User: Which surface of the target, a YlxR domain-containing protein from Micrococcales, does this nanobody cover?

Target: MSEAAPAGPVRMCVGCRGRDARSTLLRVVVIAREGSPSLVIDRARCLPGRGAWVHARVECVDLAVRRKAFGRALRATIGLDPAEVREQIVKLAVQEQLDTGAEGVGR

Starting binder: QVQLQESGGGLVQAGGSLRLSCAASGSGFIITLAGWYRQAPGKQRELVAVIADSYGKYADSVKGRFTISRDNAKNTVYLQMDSLRPEDTAVYYCNAGGIGSGGEDYWGQGTQVTVSS

The two are predicted to dock like this:
């Protein structure tokens, strides 16, 4: 009751299934690379097609991979390799912790 | 009930080394992101190093001297501290989150590191 509603549109993270402001989530899409589907992060939110949304947190991408949630959300008929997206999310989560912690504030 | 237990602190002369350990306990909890923080008297707690998988990053003040690592089989995170300086004197805290945490991070109780000149 005392918590403010999120500003702007809300989406569900395919990893933890929690709802959050779209601005705090990463959009993940399938694109064609040399005729083969590739899973990529759409940072600019400009790529066409169906998107899946995930927090930039390691636990969320790990849950999504474990549950095969990207393939399901994106209607993939061929296995999608999540490794590159996972690696990027790991790096983003580490850098965010570093940036926040370097200001002398714990969580 | 997740608990993080730090160990490996102590008194060491400048130029020396210490290895800190942070062991996580609790059914179903698996570390995915962990960090070491430190707090010197009269100062705010600051990040020292952070790791996920084998990807680690460091505060500028410790780059080249400290190494963060993890052992997934033991659900444990380490901080190897080499070329220690008196300004590294602090209480060192482990912070970790992961699968089974419900989005929560946990803190250890801290271990004292004292570097004498």
């Amino acid at each position: 009751m005392s918590e403010a509603a999120p500003a702007g549109p809300v989406r569900m993270c395919v990893g933890c299934r929690g709802r959050d402001a779209r601005s705090t989530l990463l959009r993940v899409v399938v694109i064609a690379r040399e005729g083969s589907p590739s899973l990529v992060i759409d940072r600019a939110r400009c790529l066409p097609g169906r998107g899946a949304w995930v927090h930039a947190r390691v636990e969320c991408v790990d849950l999504a991979v474990r549950r095969k949630a990207f393939g399901r959300a994106l209607r993939a008929t061929i296995g999608l390799d999540p490794a590159e997206v996972r690696e990027q999310i790991v790096k983003l989560a580490v850098q965010e912790q570093l940036d926040t912690g370097a200001e002398g504030v714990g969580r | 009930q997740v608990q993080l237990q730090e160990s490996g602190g102590g008194l060491v002369q400048a130029g020396g080394s210490l290895r800190l350990s942070c062991a996580a306990s609790g059914s179903g909890f698996i570390i995915t992101l962990a960090g070491w923080y430190r707090q010197a008297p009269g100062k705010q707690r600051e990040l020292v190093a952070v790791i996920a998988d084998s990807y680690g990053k460091y505060a500028d003040s410790v780059k080249g001297r400290f190494t963060i690592s993890r052992d997934n089989a033991k659900n444990t995170v380490y901080l190897q501290m080499d070329s220690l300086r008196p300004e590294d004197t602090a209480v060192y805290y482990c912070n970790a989150g992961g699968i089974g945490s419900g989005g929560e991070d946990y803190w250890g109780q801290g271990t004292q590191v004292t570097v004498s000149s």

Model: It lies along a target helix bearing the hydrophobic V90, V94 and L98 and the polar R86 and Q97, and reaches a second helix at target V58. All structures and outcomes here are predictions, not measurements. Numbering is sequential along each chain, with no antibody scheme, and residues are the binder's unless marked as the target's. Each mutant is compared with the reference, the best design so far.

User: G98 in CDR3 grazes target E59. How is G98A predicted to alter the interaction?

Model: The predicted interaction is greatly diminished, and the binder cannot be placed reliably. Alanine adds only a methyl group, so the loop may need glycine's small size or backbone freedom.

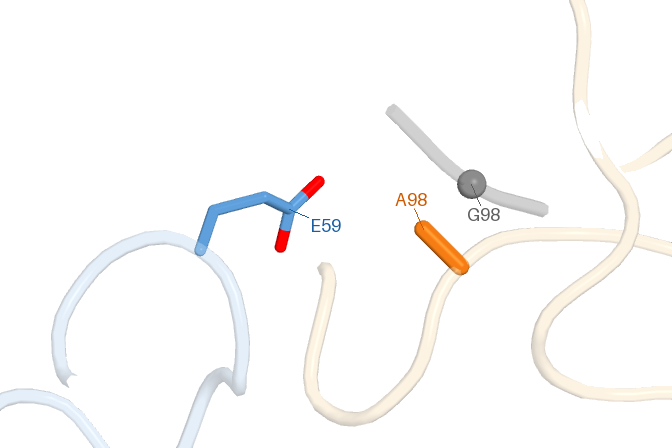
G98A near target E59, with the old side chain gray, the new one orange and target residues blue. Only one of the repeated predictions is pictured each time, with dashes for its possible hydrogen bonds; the text goes by what most predictions agree on, which may be fewer bonds.

User: T32 in CDR1 rests against target V58. Is predicted binding gained or reduced with T32I?

Model: Reduced. Isoleucine still meets target V58, so the cost may come from trading a small, hydroxyl-bearing side chain for a larger, nonpolar one.

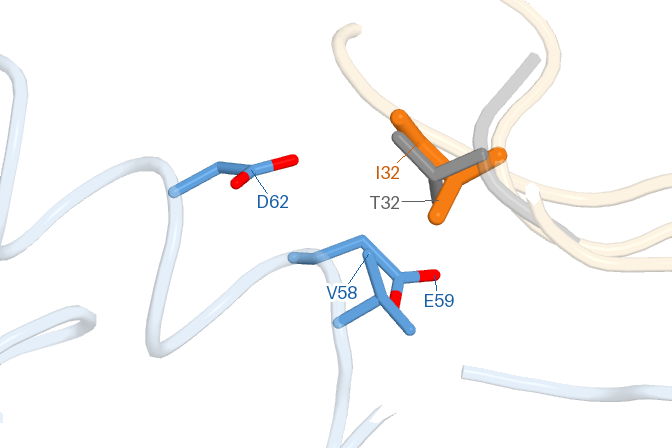
T32I with target V58, E59 and D62.

User: Y58 in CDR2 brushes target L98. What is the predicted consequence of Y58K for binding?

Model: Decline. Lysine keeps the faint contact, and binder V50 gains packing against target V94. The contacts do not explain the loss.

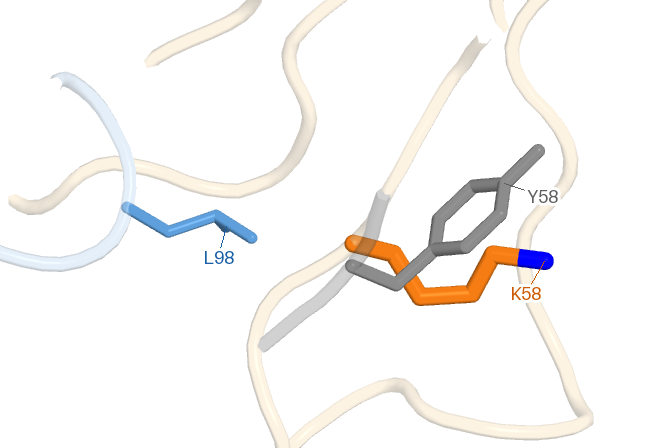
Y58K beside target L98.

User: Y55 in CDR2 lies across target V90, K91 and V94. If a mutant differs only by Y55I, how does its modelled affinity compare?

Model: Its predicted affinity is far lower than the reference's, with no dependable binding arrangement. A broad ring probably covers these neighbouring helical turns in a way that a compact, branched side chain cannot.

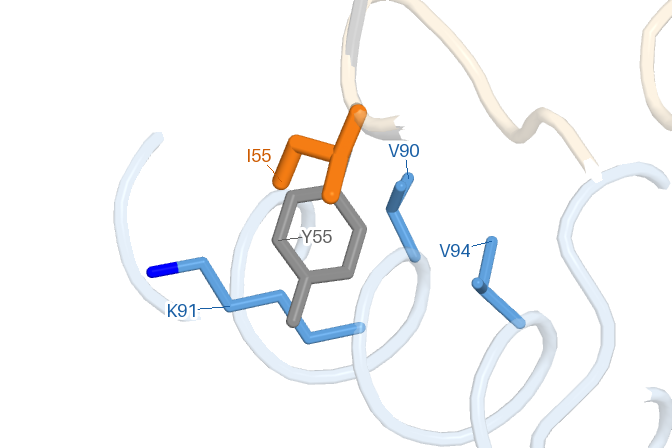
Y55I laid onto the reference pose, with target V90, K91 and V94.

User: T32 meets target V58, K57 lies against target V94 and L98, Y58 skims target L98, and D105 forms a salt bridge with target R107. Is weaker binding predicted for T32Y, K57H, Y58F and D105N together?

Model: Yes, much weaker binding is expected, and the modelled complex is uncertain. Neutralising D105 removes the charge its salt bridge needs, and histidine lacks lysine's long stem, but no single mutation can be blamed.

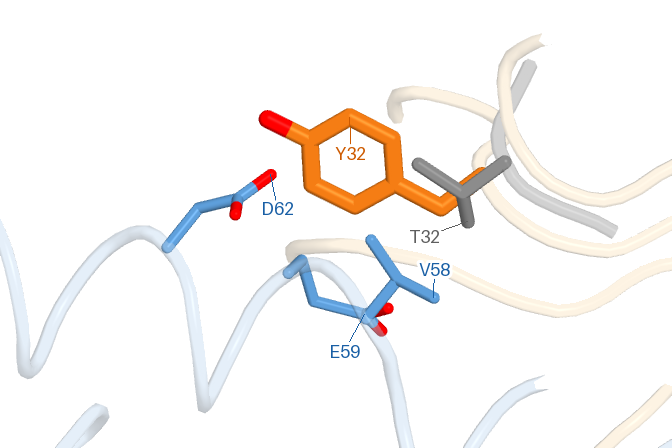
T32Y from the combined mutant, with target V58, E59 and D62.

User: A59 in CDR2 has no lasting contact with the target. How does A59I compare with the reference in computed affinity?

Model: It is predicted to outperform the reference, and A59I is carried forward. Isoleucine makes no stable target contact either, but framework L47 now packs against target Q97. The benefit may be indirect, through a small adjustment of the binder's own surface.

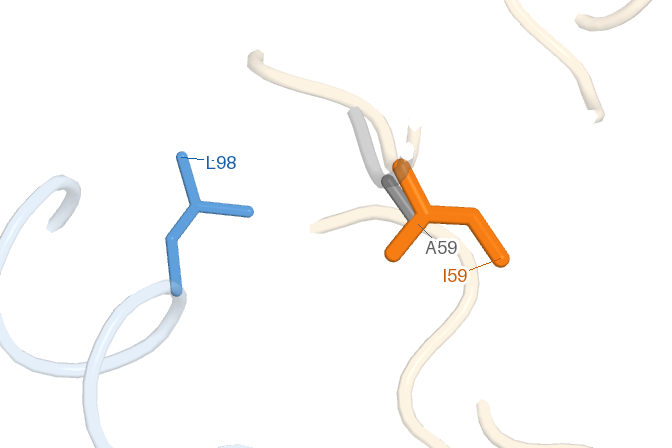
A59I, shown with target L98.

User: I51 in CDR2 only just reaches target V94. What does I51P do to the interaction?

Model: The modelled interaction is sharply diminished, and no clear pose emerges. Proline restricts the backbone and lacks an amide hydrogen, so it may distort the strand leading to binder D53 and Y55.

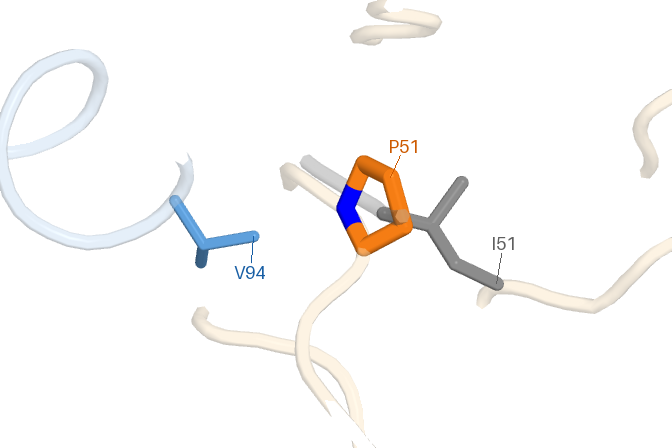
I51P laid onto the reference pose beside target V94.

User: N95, at the base of CDR3, contacts target G104 and hydrogen-bonds to the backbone of target V105. Is N95V expected to gain or lose binding?

Model: It loses a great deal in the prediction, leaving the binder's placement in doubt. Valine's side chain cannot form hydrogen bonds, which suggests that this position needs a polar group.

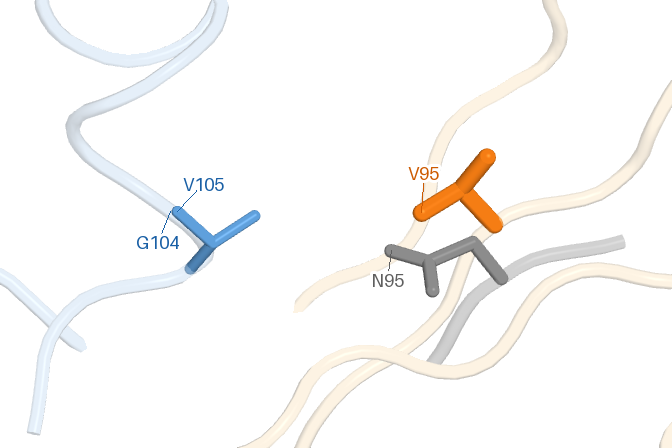
N95V with target G104 and V105.

User: K57 in CDR2 lies against target V94 and L98. With K57V as the only difference, how would predicted affinity compare?

Model: Computed affinity is far lower than the reference's, and the complex is poorly defined. Lysine's long hydrocarbon stem can pack against nonpolar residues while its charge stays in water. Valine is hydrophobic but probably too short to do the same job.

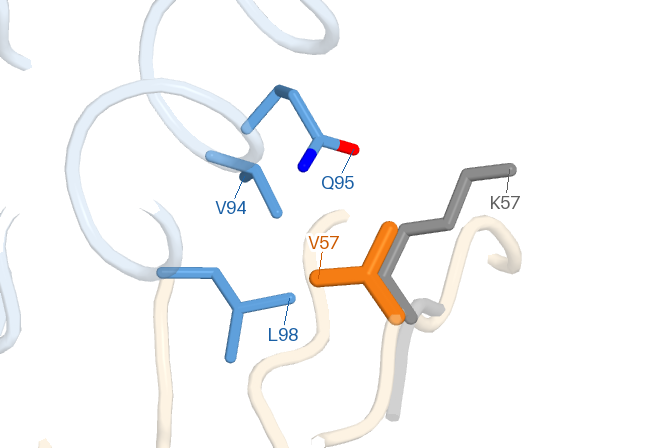
K57V with target V94, Q95 and L98.

User: G97 in CDR3 lightly touches target V105. Should G97R be expected to bind less well?

Model: No, better binding is expected, and G97R joins A59I in the reference. The arginine sits near target R57, normally an unfavourable pairing of like charges. Elsewhere, T32 gains packing and a hydrogen bond with target E59, and L33 trades target V105 for target A93. Y37 loses its packing with target A102, as does L47 with target Q97. The gain may come from this reseating, especially of CDR1.

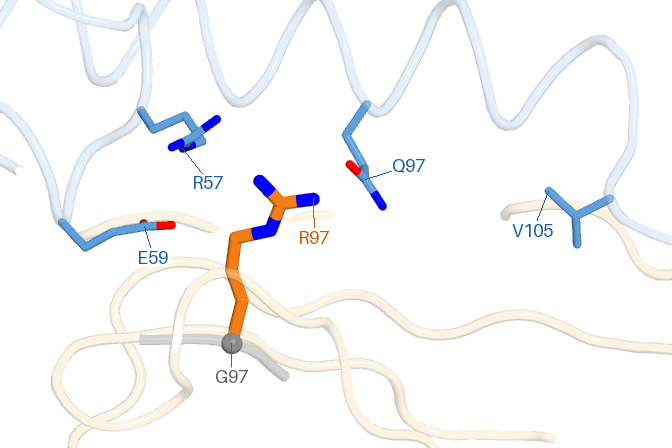
G97R with target R57, E59, Q97 and V105.

User: T32 now contacts target V58 and E59, hydrogen-bonding to the latter. How does T32Y alone measure up in modelled affinity?

Model: It is predicted to fall far short of the reference. Tyrosine keeps both neighbours and extends to target D62, hydrogen-bonding there instead, while L33 loses target A93 and Q97. The ring's bulk probably displaces CDR1, costing more than the new contact returns.

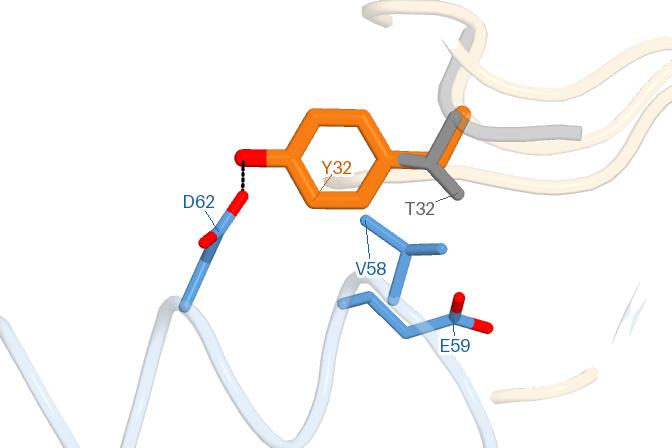
T32Y with target V58, E59 and D62.

User: In the current reference, N95 only grazes target Q97. How does N95R alter the interaction?

Model: It leaves the predicted interaction about the same, so N95 stays. Arginine hydrogen-bonds to target Q97, perhaps gaining just enough to pay for ordering a long side chain. Set beside N95V, this suggests that polarity matters more here than length.

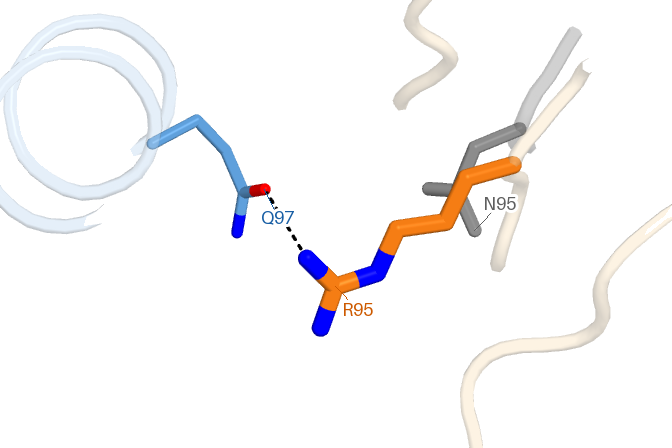
N95R beside target Q97.

User: L33 rests on target A93 and Q97, R97 is near target R57, and I59 and D105 currently have no stable target partner. Is modelled binding gained or reduced with L33N, I59A, R97P and D105R?

Model: Greatly reduced, by prediction, and the binder shifts. R105 forms a salt bridge with target E96 and, along with Y37 and N95, gains hydrogen bonding to target Q97. However, N33 keeps only target A93, P97 makes only glancing contacts, and L47 leaves target G101. New polar bonds apparently cannot offset lost packing and the removal of both earlier gains, though the causes cannot be separated.

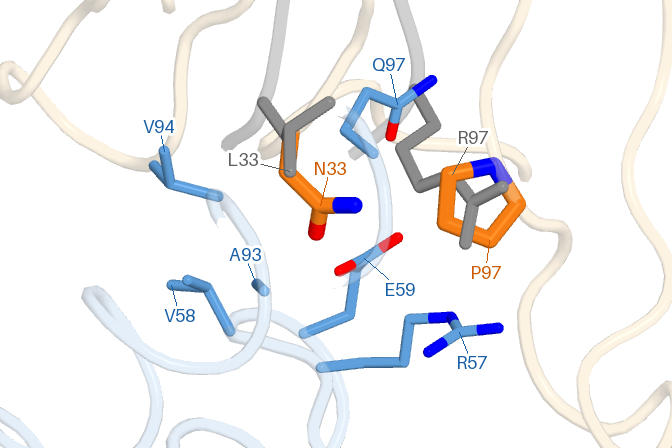
L33N and R97P with target R57, V58, E59, A93, V94 and Q97.

User: With L33 against target A93 and Q97, what verdict describes the predicted effect of L33E on binding?

Model: Decline. It is a steep one, with no trustworthy pose. Glutamate probably puts a charge where leucine is partly buried, and stripping water from a carboxylate is costly without a compensating partner.

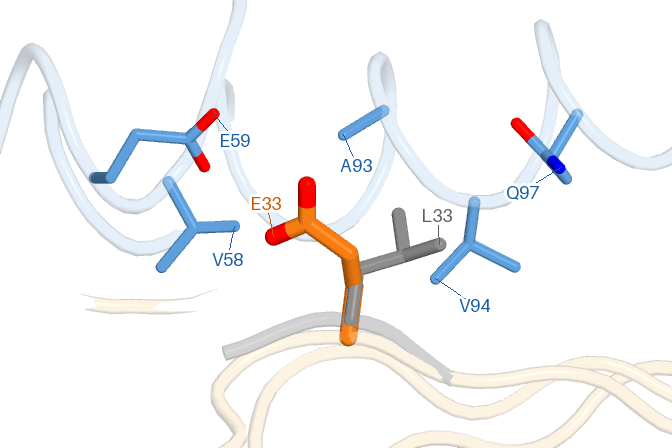
L33E laid onto the reference pose, with target V58, E59, A93, V94 and Q97.

User: S54 and G56 in CDR2 and E104 and D105 in CDR3 all lack persistent target contacts. How would computed affinity compare with S54D, G56A, E104Q and D105E?

Model: Predicted affinity is higher than the reference's, and all four are carried forward. Only E105 reaches the target, brushing its Q97. Meanwhile L33 gains packing against target V94, and N95 a hydrogen bond to target Q97. The set may help position existing side chains, but no one mutation can take the credit.

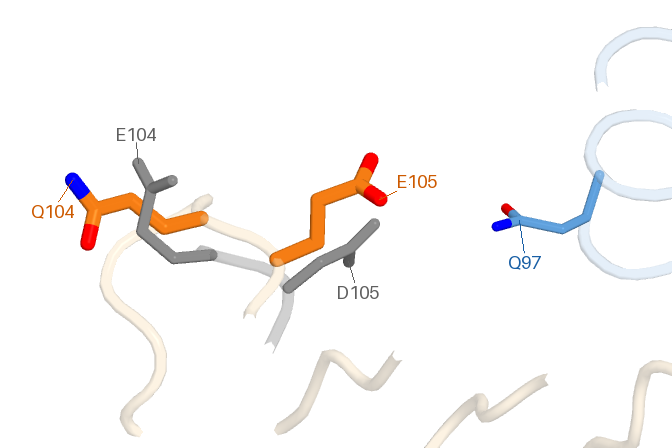
D105E and E104Q with target Q97.

User: T32 contacts target V58 and E59, Y55 covers target V90, K91 and V94, and target E59 also meets I99 and, faintly, G98. Is weaker binding expected from T32P, Y55F, G98E and I99F?

Model: Yes, far weaker binding is predicted. F99 spreads over target V58, E59 and A93, but P32 and E98 have no lasting target contact, and F55 loses target V90. R97 no longer sits near target R57 and also loses a salt bridge that it makes with target E59 in the reference. Disrupted polar contacts around that glutamate are a plausible cause.

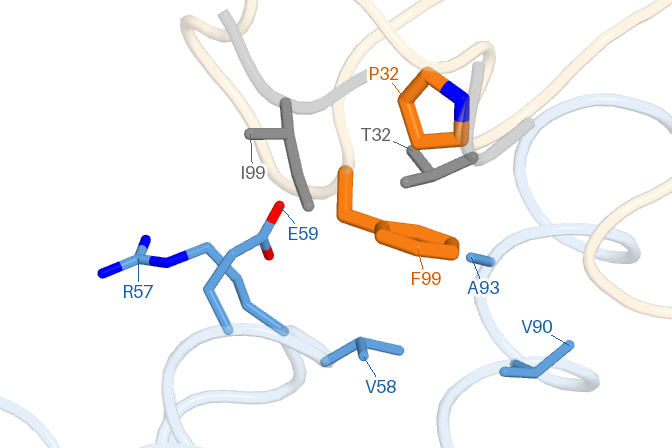
I99F and T32P, with the old binder laid onto the new pose, near target R57, V58, E59, V90 and A93.

User: G98 still skims target E59. Where does G98P stand against the reference in computed affinity?

Model: It falls far short in the prediction. Proline keeps the light touch, but T32 loses its packing with target V58 and E59 and its hydrogen bond. Since alanine also fares badly here, glycine may allow a CDR3 shape that lets CDR1 reach the target.

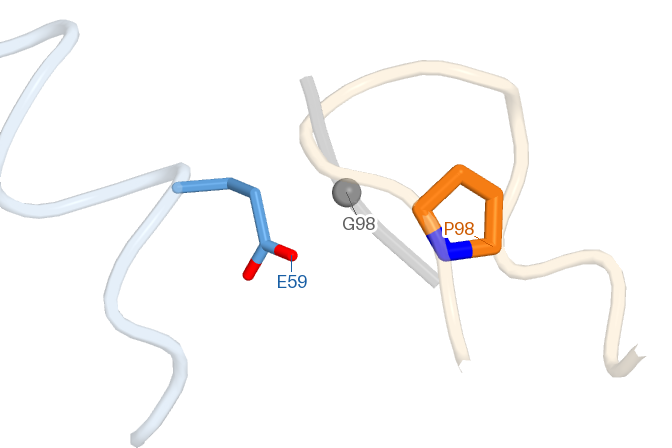
G98P beside target E59.

User: L33 contacts target A93, V94 and Q97, Y55 spans target V90, K91 and V94, R97 pairs with target E59, and G103 grazes target R57. How do L33F, Y55W, R97V and G103F alter the interaction?

Model: The computed interaction is greatly diminished, with no convincing placement of the binder. Larger rings may crowd the helix, and valine cannot keep the salt bridge, but their separate effects are unknown.

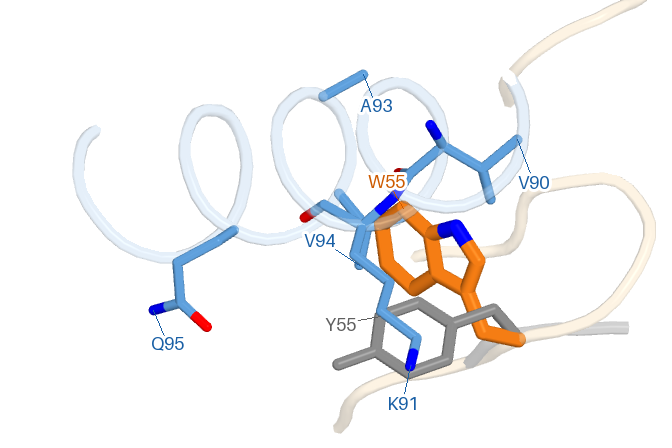
Y55W laid onto the reference pose, with target V90, K91, A93, V94 and Q95.

User: Which design is best overall?

Model: The one carrying S54D, G56A, A59I, G97R, E104Q and D105E. It is predicted to bind far better than the start, with a confidently modelled interface.

Final binder: QVQLQESGGGLVQAGGSLRLSCAASGSGFIITLAGWYRQAPGKQRELVAVIADDYAKYIDSVKGRFTISRDNAKNTVYLQMDSLRPEDTAVYYCNARGIGSGGQEYWGQGTQVTVSS

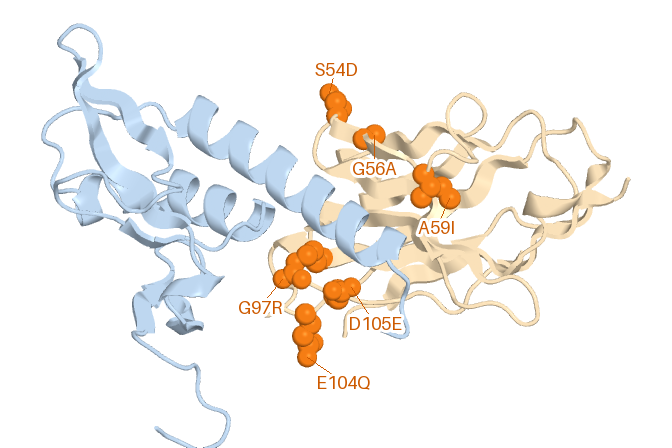
The final complex, with the target pale blue, the binder pale orange and side chains that differ from the start as orange spheres.

User: What does this target want from a binder?

Model: The predictions favor nonpolar packing around target V94 and L98, with a leucine at binder position 33, a tyrosine ring at 55 and a long lysine stem at 57, supported by L47 and V50. Polar contacts border this patch: D53 pairs with target R86, Y37 and N95 hydrogen-bond to target Q97, and Q44 bonds to the backbone of target G106. Of those polar positions, only 95 is varied, and it accepts asparagine or arginine.

At target E59, they favor a small hydrogen-bonding threonine at 32 and an arginine at 97, with I99 alongside and glycine kept at 98. Positions without direct contact can also help, as isoleucine at 59 does.

They disfavor extra bulk at 32, a negative charge at 33, proline at 51 or 98, and short branched side chains at 55, 57 or 95. They also weigh against gaining a hydrogen bond or salt bridge at the expense of the packing made by T32 and L33.